# Shaping a nanobody to a DUF469 family protein

A tryptophan in a loop near the target's C-terminus offers a broad ring to an approaching binder. Nearby lie a terminal tyrosine and a sheet with a run of glycines. The target is a DUF469 family protein from an Acidobacteriota bacterium, and the binder is a nanobody.

Target sequence: MGMVKSKLKRRLRKKFHLGEFQEFGFDVSVNFKKGNGEIQFDKFWNAFIGEIEKNGLVCGGGGDYNGWQVFVTSERKFASPTSSDKERIRIWLESCFEVENCKVGEFLDAWNDPKWNY

Starting nanobody: QVQLQESGGGLVQAGGSLRLSCAASGNTFSIARMGWYRQAPGKEREFVAGIIIFHTKYADSVKGRFTISRDNAKNTVYLQMNSLKPEDTAVYYCAAVLMFEDFAYWGQGTQVTVSS

In silico complex, binder last:
């Protein structure tokens, strides 16, 4: 697999999640304002998950009443969130009263990102 | 910050099995990726297996013999090592990468010795 990956046959590109079979995602970090109650946190989390899932996305991660971090990707195989998806999520978070600040990361290859090569 | 503690290493005969554990503590909710690396004397550290939120990845030399898994309730990652060979002898390190970071936190390592 040391060759230019875009020149591999389709079967190998699909097997190794390369080219058109790449699956991207992005990190999201949220810090909450102090004074939010446990009930408010649960309602916010459910609303966020609803926002993520209504456009065919999923996320994994966790947190507590101070904040959480998640990785967001598409629920469909061989699909990725779009730049519009990322921007919509950023705007949604910035509009939430409960949020002190949020951070939305760059797209990362969920399978082959160089971070896995330590 | 997170802290990682490996365990489960030891001496085993070729063909045998061991299960390594890596317990994480601290800011464990921010962990996006965890993995196992190994370093034999006189050699560079090499990737063995990794687990990210949705996927696992293995070095070619261990595919089919090693399995990485995670128990989120215990904040622990496991490496099940089967069909061990003398060339698997190394210090095995657990590593974790937090979201928004591109550097790793490392455990102290656990020695695995496979005798022929």
């Amino acid at each position: 697999m040391g060759m230019v990956k875009s020149k591999l046959k389709r079967r190998l590109r699909k097997k190794f999640h390369l080219g058109e079979f790449q699956e991207f995602g992005f990190d999201v970090s949220v810090n909450f304002k102090k004074g939010n109650g446990e009930i408010q946190f649960d309602k916010f989390w459910n609303a966020f998950i609803g926002e993520i899932e209504k456009n065919g996305l999923v996320c994994g991660g966790g947190g507590d009443y101070n904040g959480w971090q998640v990785f967001v990707t598409s629920e469909r195989k061989f699909a990725s969130p779009t730049s519009s998806d990322k921007e919509r999520i950023r705007i949604w978070l910035e509009s939430c009263f409960e949020v002190e600040n949020c951070k939305v990361g760059e797209f990362l290859d969920a399978w082959n990102d160089p971070k896995w090569n330590y | 910050q997170v802290q990682l503690q490996e365990s489960g290493g030891g001496l085993v005969q070729a063909g045998g099995s061991l299960r390594l554990s890596c317990a994480a503590s601290g800011n464990t909710f921010s962990i996006a990726r965890m993995g196992w690396y190994r370093q034999a004397p006189g050699k560079e550290r090499e990737f063995v297996a990794g687990i990210i939120i949705f996927h696992t990845k293995y070095a070619d030399s261990v595919k089919g013999r090693f399995t990485i898994s995670r128990d989120n309730a215990k904040n622990t990652v496991y490496l099940q090592m089967n069909s061990l060979k003398p060339e698997d002898t190394a210090v095995y390190y657990c590593a974790a990468v937090l979201m928004f970071e591109d550097f790793a936190y490392w455990g102290q390592g656990t020695q695995v010795t496979v005798s022929s």

All structures and binding outcomes here come from computation, and none from measurement. Numbering runs sequentially along each chain, without an antibody scheme. Each mutant is built on and compared with the reference, the best design so far. Target residues are marked as such, and all others are the nanobody's.

## The three CDRs across the sheet and tail

What does Val97→Tyr + Phe100→Trp do in CDR3?

Result: The calculation strongly disfavors it. Val97 has no steady contact, while Phe100 lies across target Asp27 to Ser29 and Lys103 to Gly105, its backbone hydrogen-bonded to Asp27. The mutant cannot be placed reliably, and either larger ring might crowd the interface.

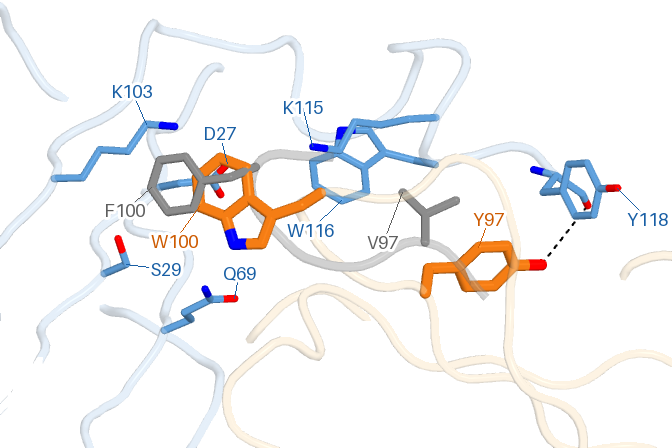
Val97→Tyr + Phe100→Trp near target Asp27, Lys103 and Tyr118, with old side chains gray, new ones orange and target residues blue. Each close-up shows one of several predicted models, with close polar atoms joined by dashes; the text goes by what most predictions agree on, which may be fewer bonds.

How does Phe29→Tyr + Ile52→Leu, spanning CDR1 and CDR2, fare?

Result: It is expected to enhance affinity and becomes the reference. Tyr29 covers target Gly62 and Gly63 as phenylalanine did. Ile52 rested against target Ala110 and Trp116, whereas Leu52 only grazes Ala110. These contacts do not explain the gain, and neither change can be credited alone.

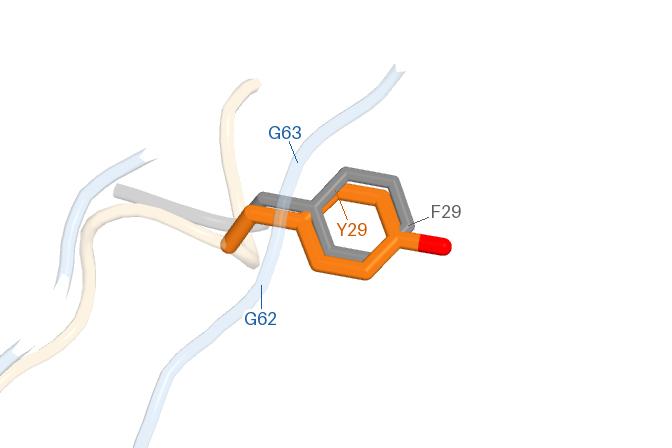
Phe29→Tyr beside target Gly62 and Gly63.

What follows from Met99→Ile in CDR3?

Result: It is predicted to destabilize the complex. Met99 lies against target Asp27, Gln69 and Val70. The mutant's placement is uncertain, but a flexible, unbranched chain may fit this surface more easily than isoleucine.

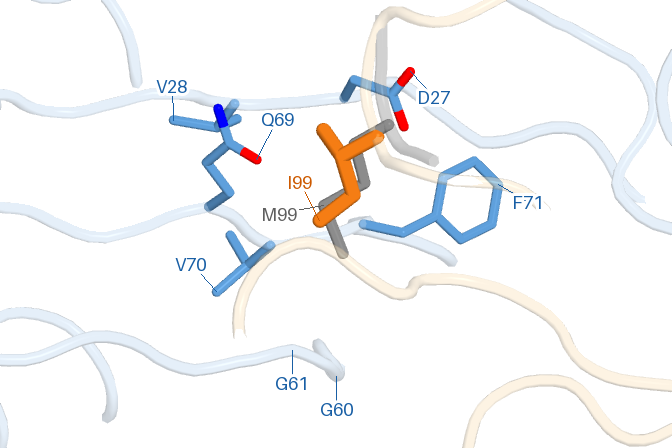
Met99→Ile near target Asp27, Gln69 and Val70.

How does CDR2 respond to His55→Asn?

Result: A large loss of affinity is expected. His55 leans on target Trp111, and the mutant has no dependable binding geometry. Asparagine can still form hydrogen bonds, so the missing feature may be the ring.

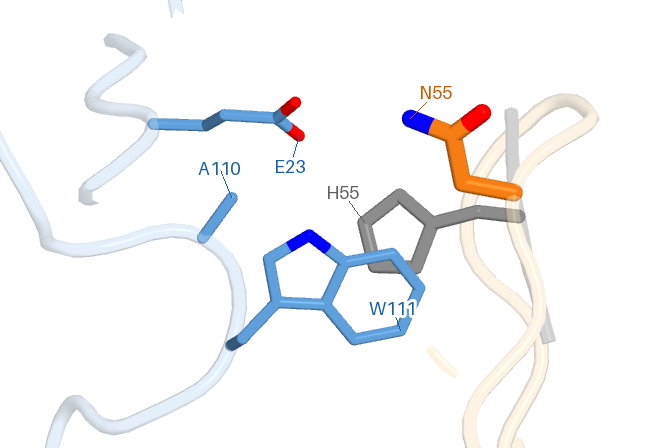
His55→Asn near target Glu23, Ala110 and Trp111.

What about Val97→Asp + Glu101→Asp in CDR3?

Result: The pair is strongly disfavored by the calculation. In this reference Val97 touches target Tyr118, and the Glu101 backbone hydrogen-bonds to target Lys115. The mutant's position is unresolved. Placing a charge beside the tyrosine ring could be costly, as could shortening residue 101.

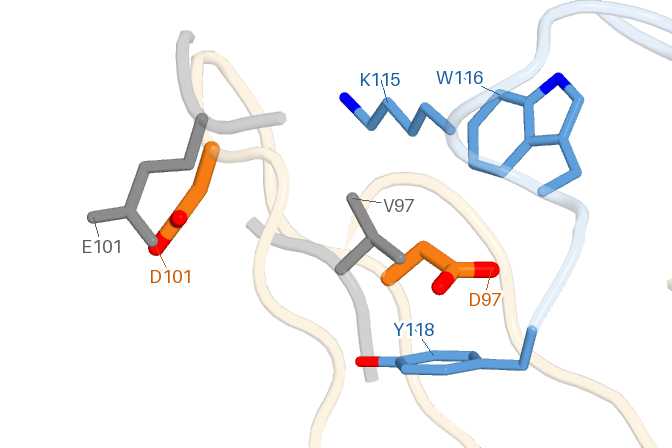
Val97→Asp + Glu101→Asp near target Lys115, Trp116 and Tyr118.

What is the effect of Ile53→Gln in CDR2?

Result: The complex is predicted to be greatly destabilized. Ile53 sits over target Gly60, where the lack of a side chain leaves room for close packing. A polar amide probably suits that spot poorly, though no reliable pose confirms it.

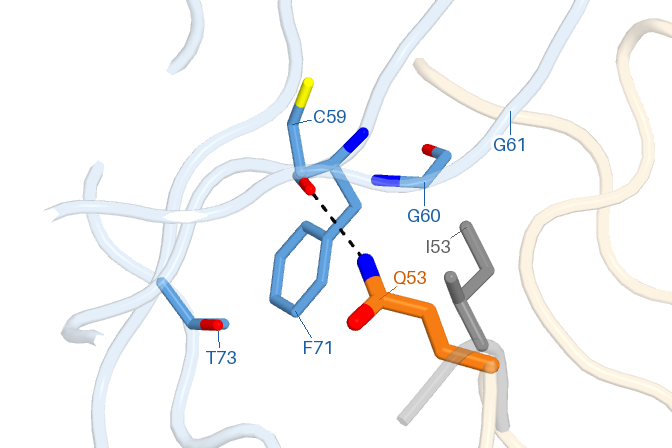
Ile53→Gln near target Cys59, Gly60 and Phe71.

How does Arg33→Leu + Ala104→Ser, in CDR1 and CDR3, compare?

Result: It is expected to reduce affinity sharply. Arg33 lies along target Trp116, and Ala104 against target Tyr118. Leucine gives up reach and charge, while serine adds polarity beside a ring. With the mutant's placement uncertain, either could be responsible.

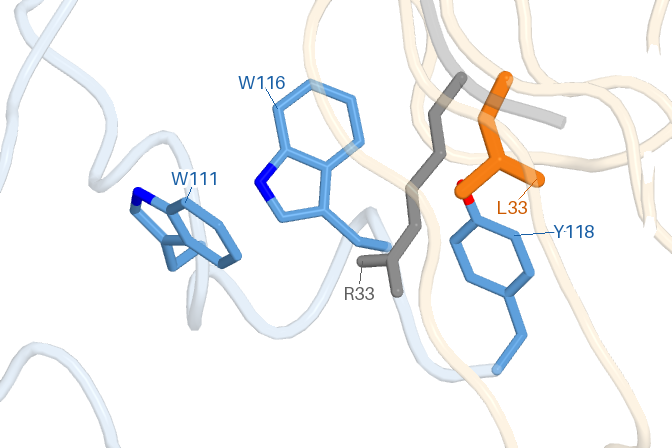
Arg33→Leu near target Trp111, Trp116 and Tyr118.

What happens with Ile53→Thr + Val97→Ser, in CDR2 and CDR3?

Result: The calculation disfavors it. Both changes put smaller, polar side chains where hydrocarbon meets the target, at its Gly60 and Tyr118 respectively. Lost nonpolar packing is plausible, but no trustworthy pose emerges.

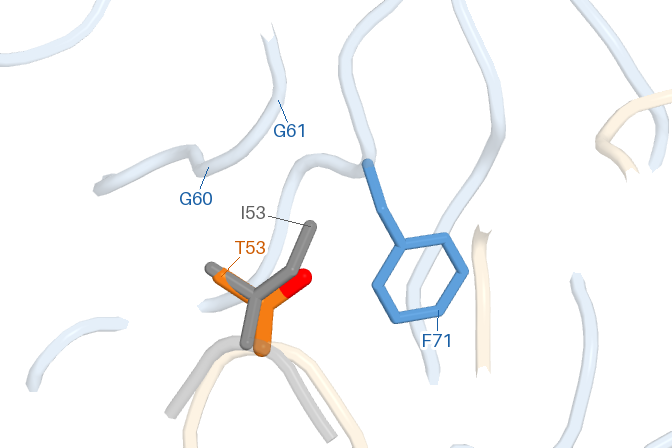
Ile53→Thr near target Gly60, Gly61 and Phe71.

## The glycine strand and its neighbors

What does Tyr29→Leu do in CDR1?

Result: Affinity is expected to fall. Tyrosine spans target Gly62 and Gly63, whereas leucine reaches only Gly63. In this pose, leucine seems to cover the exposed backbone less well.

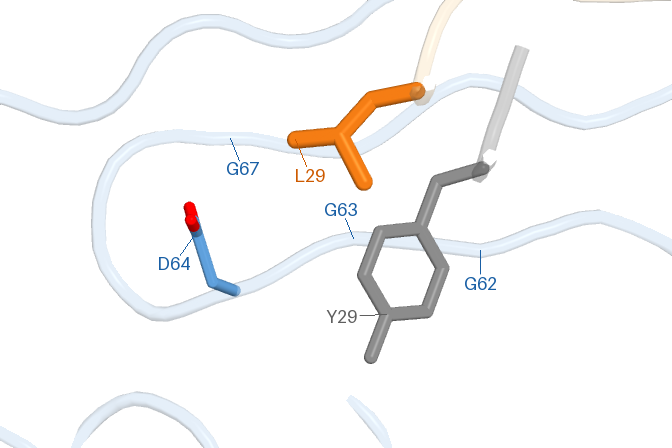
Tyr29→Leu beside target Gly62 and Gly63.

How does Phe54→His in CDR2 fare?

Result: It is predicted to stabilize the complex and becomes the reference. Phe54 pressed against target Val58, Cys59, Phe71 and Thr73, while His54 only brushes Val58 and Thr73 to Glu75. Its neighbors gain contacts: Leu52 with target Phe71, Ile53 with target Cys59, and His55 through a hydrogen bond to target Glu23. The smaller, more polar ring may let the whole loop settle.

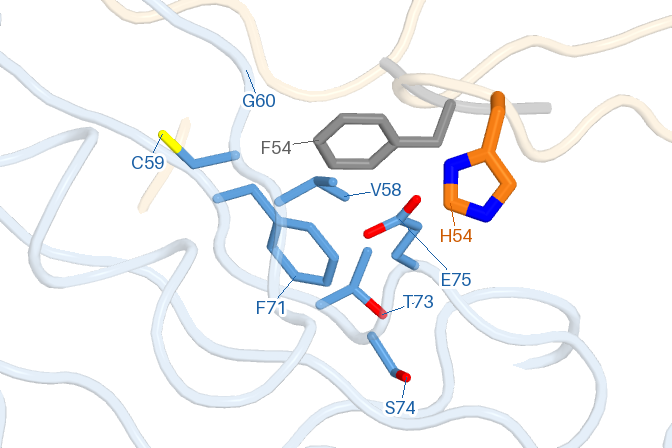
Phe54→His near target Val58, Phe71, Thr73 and Glu75.

What follows from Tyr29→Thr + Leu98→Gln, in CDR1 and CDR3?

Result: The mutant is disfavored by the calculation. Thr29 forms a backbone hydrogen bond with target Gly62 but leaves Gly63, and Gln98 loses leucine's light touch on target Lys115. Ser30 no longer bonds to target Gln69, Ala32 leaves target Trp116, and Arg33 approaches the like charge of Lys115. Together these may outweigh the new bond.

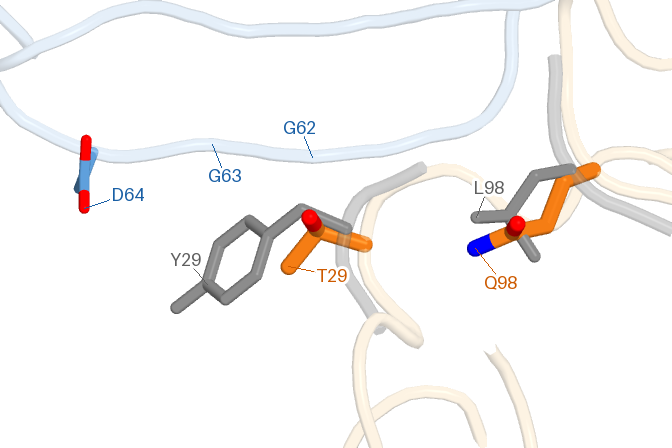
Tyr29→Thr + Leu98→Gln, with target Gly62, Gly63 and Asp64.

What is the effect of Phe103→Val in CDR3?

Result: It is expected to reduce affinity greatly. Phe103 only skims target Tyr118, and valine makes no lasting contact. Over in CDR2, His55 loses target Glu23, Thr73 and Ala110. The ring may therefore support the nanobody's shape or orientation.

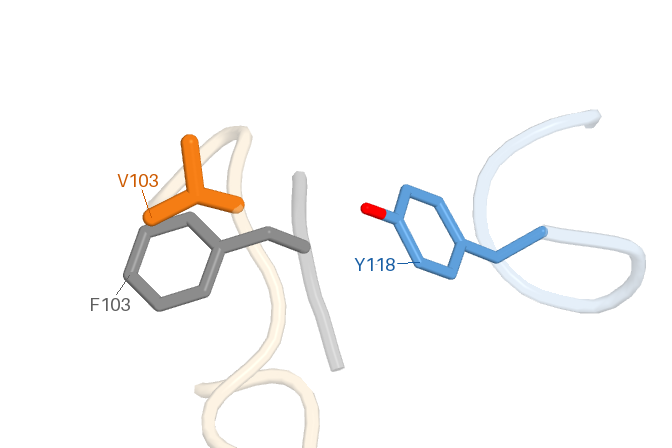
Phe103→Val beside target Tyr118.

How does CDR2 respond to Leu52→Thr?

Result: Strong destabilization of the complex is predicted. Leu52 now bridges target Phe71 and Trp116. Threonine is probably too short and polar to fill the space between these rings, although the mutant cannot be positioned with confidence.

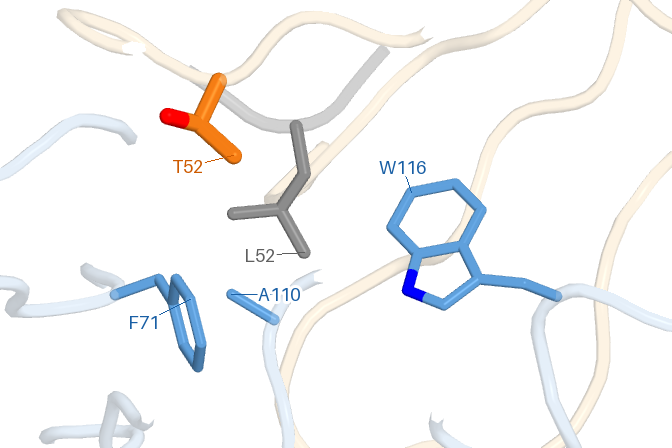
Leu52→Thr near target Phe71, Ala110 and Trp116.

What about Tyr29→Glu in CDR1?

Result: The calculation disfavors it. Glutamate keeps contact with target Gly62 and Gly63 and adds a backbone hydrogen bond to Gly62, while His55 loses target Thr73. Negative charge near target Asp64 may offset the new bond.

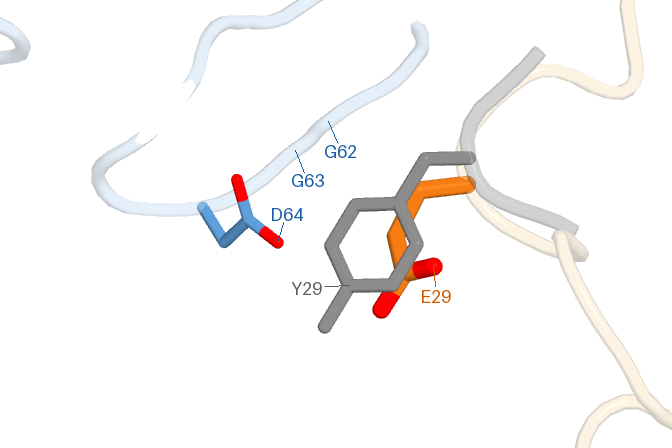
Tyr29→Glu beside target Gly62, Gly63 and Asp64.

How does Ser30→Leu + Phe100→Tyr, in CDR1 and CDR3, compare?

Result: A steep drop in affinity is expected. Leucine cannot reproduce the hydrogen bond from Ser30's hydroxyl to target Gln69, and tyrosine adds a hydroxyl to the ring lying between target Asp27 and Lys103. The mutant's pose is unreliable, and the two effects cannot be separated.

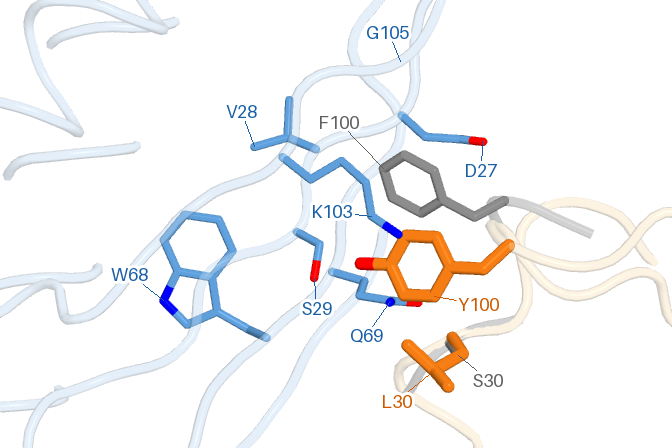
Ser30→Leu + Phe100→Tyr laid onto the reference pose, near target Asp27, Gln69 and Lys103.

## CDR1 and the seating of the nanobody

What does Tyr29→Ile do?

Result: It is favored by the calculation and becomes the reference. Isoleucine touches target Gly62, Gly63 and Gln69 only lightly, but the nanobody shifts. Arg33 gains salt bridges to target Asp27 and Asp113 and lies against target Lys115. Ser30 loses its bond to Gln69, and Ala32 and Leu52 leave target Trp116. The benefit probably comes from the new seating, since the local contact is thinner than tyrosine's.

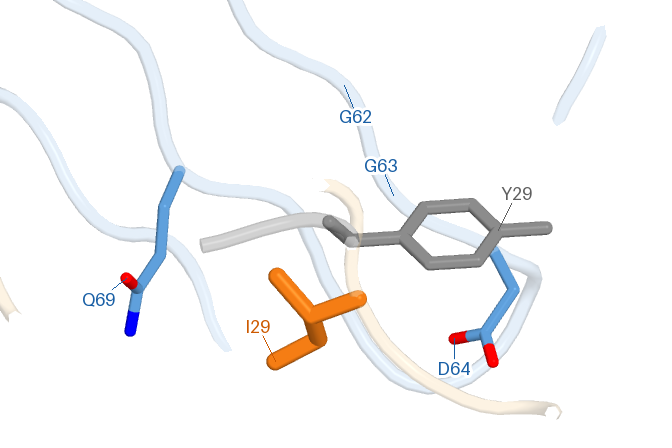
Tyr29→Ile beside target Gly62, Gly63 and Gln69.

What follows from Thr28→Gly + Ile29→Phe?

Result: The pair is predicted to stabilize the complex and is carried forward. Thr28 had no steady contact, whereas Gly28 grazes target Gly63 and Phe29 rests on it. Ser30 gains a backbone hydrogen bond with target Gly62, and Leu52 meets target Ala110. Arg33 trades target Asp113 and Lys115 for a bond to the target Pro114 backbone, and Val97 also leaves Lys115. Glycine's flexibility may help CDR1 approach the strand, but neither change is tested alone.

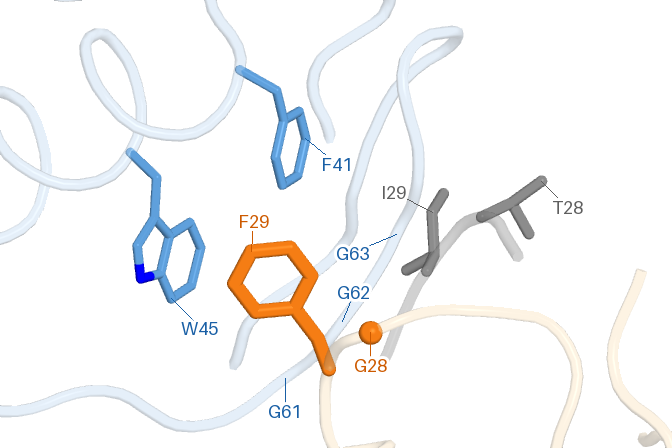
Thr28→Gly + Ile29→Phe near target Gly61 to Gly63, with the old binder laid onto the new pose.

How does Phe29→Ile + Gly50→Tyr, in CDR1 and CDR2, fare?

Result: It is expected to reduce affinity markedly. Ile29 makes only glancing contact with target Gly62 and Gly63. Where Gly50 just brushed target Trp116, Tyr50 lies against it and hydrogen-bonds to the target Ala110 backbone. Met99 gains target Gln69 and Val70, but the Ser30 bond to Gly62 and the Arg33 bond to target Pro114 disappear. Added bulk may disturb the seating, though the change at 29 could contribute.

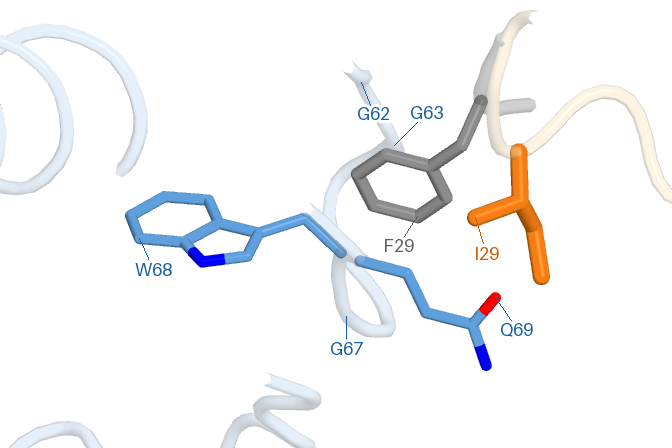
Phe29→Ile near target Gly62, Gly63 and Gln69, with the old binder laid onto the new pose.

What is the effect of Ile31→His?

Result: The calculation strongly disfavors it. Ile31 merely skims target Gly61, while His31 meets target Gly60 and forms a backbone hydrogen bond with Gly61. Leu52 trades target Ala110 for Trp116, and the Phe103 backbone bonds to target Tyr118. Again Ser30 loses target Gly62 and Arg33 loses target Pro114, suggesting that these bonds mark the preferred seating.

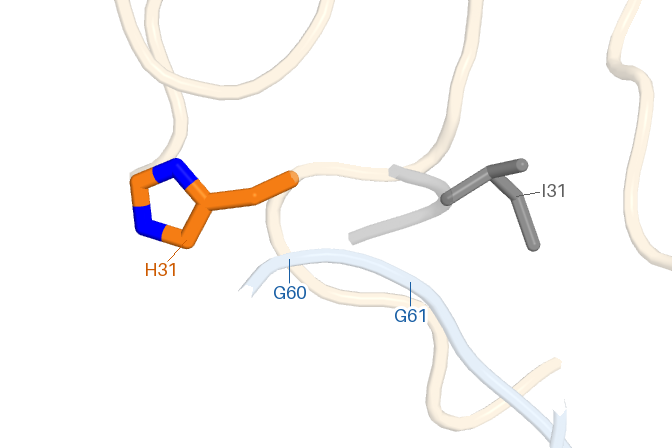
Ile31→His beside target Gly60 and Gly61, with the old binder laid onto the new pose.

## The whole interface

The best design carries Thr28→Gly + Ile52→Leu + Phe54→His, with position 29 back at its original phenylalanine. The calculation strongly favors it over the start and places its interface with confidence.

Final nanobody: QVQLQESGGGLVQAGGSLRLSCAASGNGFSIARMGWYRQAPGKEREFVAGILIHHTKYADSVKGRFTISRDNAKNTVYLQMNSLKPEDTAVYYCAAVLMFEDFAYWGQGTQVTVSS

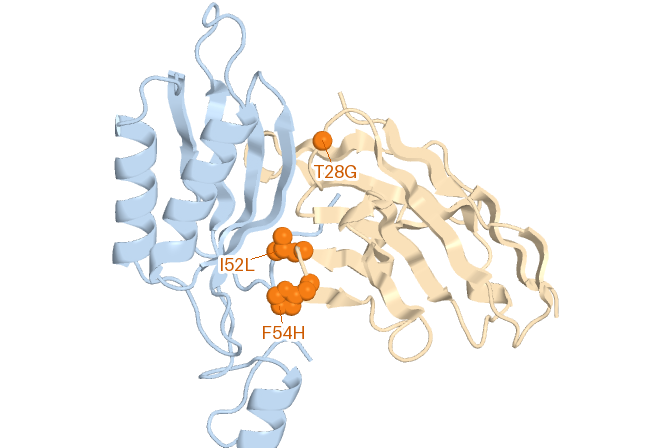
The final complex, with the target pale blue, the nanobody pale orange and side chains that differ from the start as orange spheres.

The predictions favor a binder that surrounds the target's aromatic tail. Arg33, Phe47, Lys57 and Val97 meet target Trp116, whose backbone bonds to Tyr37, while Tyr37, Val97, Asp102 and Trp106 engage target Tyr118. Arg33's long, positive side chain also pairs with target Asp27.

On the sheet, they favor hydrophobic Leu52 and Ile53 around target Phe71 and Gly60, flexible Met99 by target Asp27, and Phe100 across the strands. Histidine is preferred to phenylalanine at 54, and to asparagine at 55, where it meets target Glu23 and Trp111. Along the glycine strand, Gly28 with Phe29 is favored, with Ser30 bonded backbone to backbone, though the preference at 29 appears to depend on the pose.

The predictions argue against polar replacements at 52 and 53, isoleucine at 99, histidine at 31 and shrinking Phe103. Larger side chains at 30, 50 and 100 and replacements of Val97 are suspect, but appear only in paired changes. Above all, they favor keeping the nanobody well seated over adding a local contact that costs bonds elsewhere.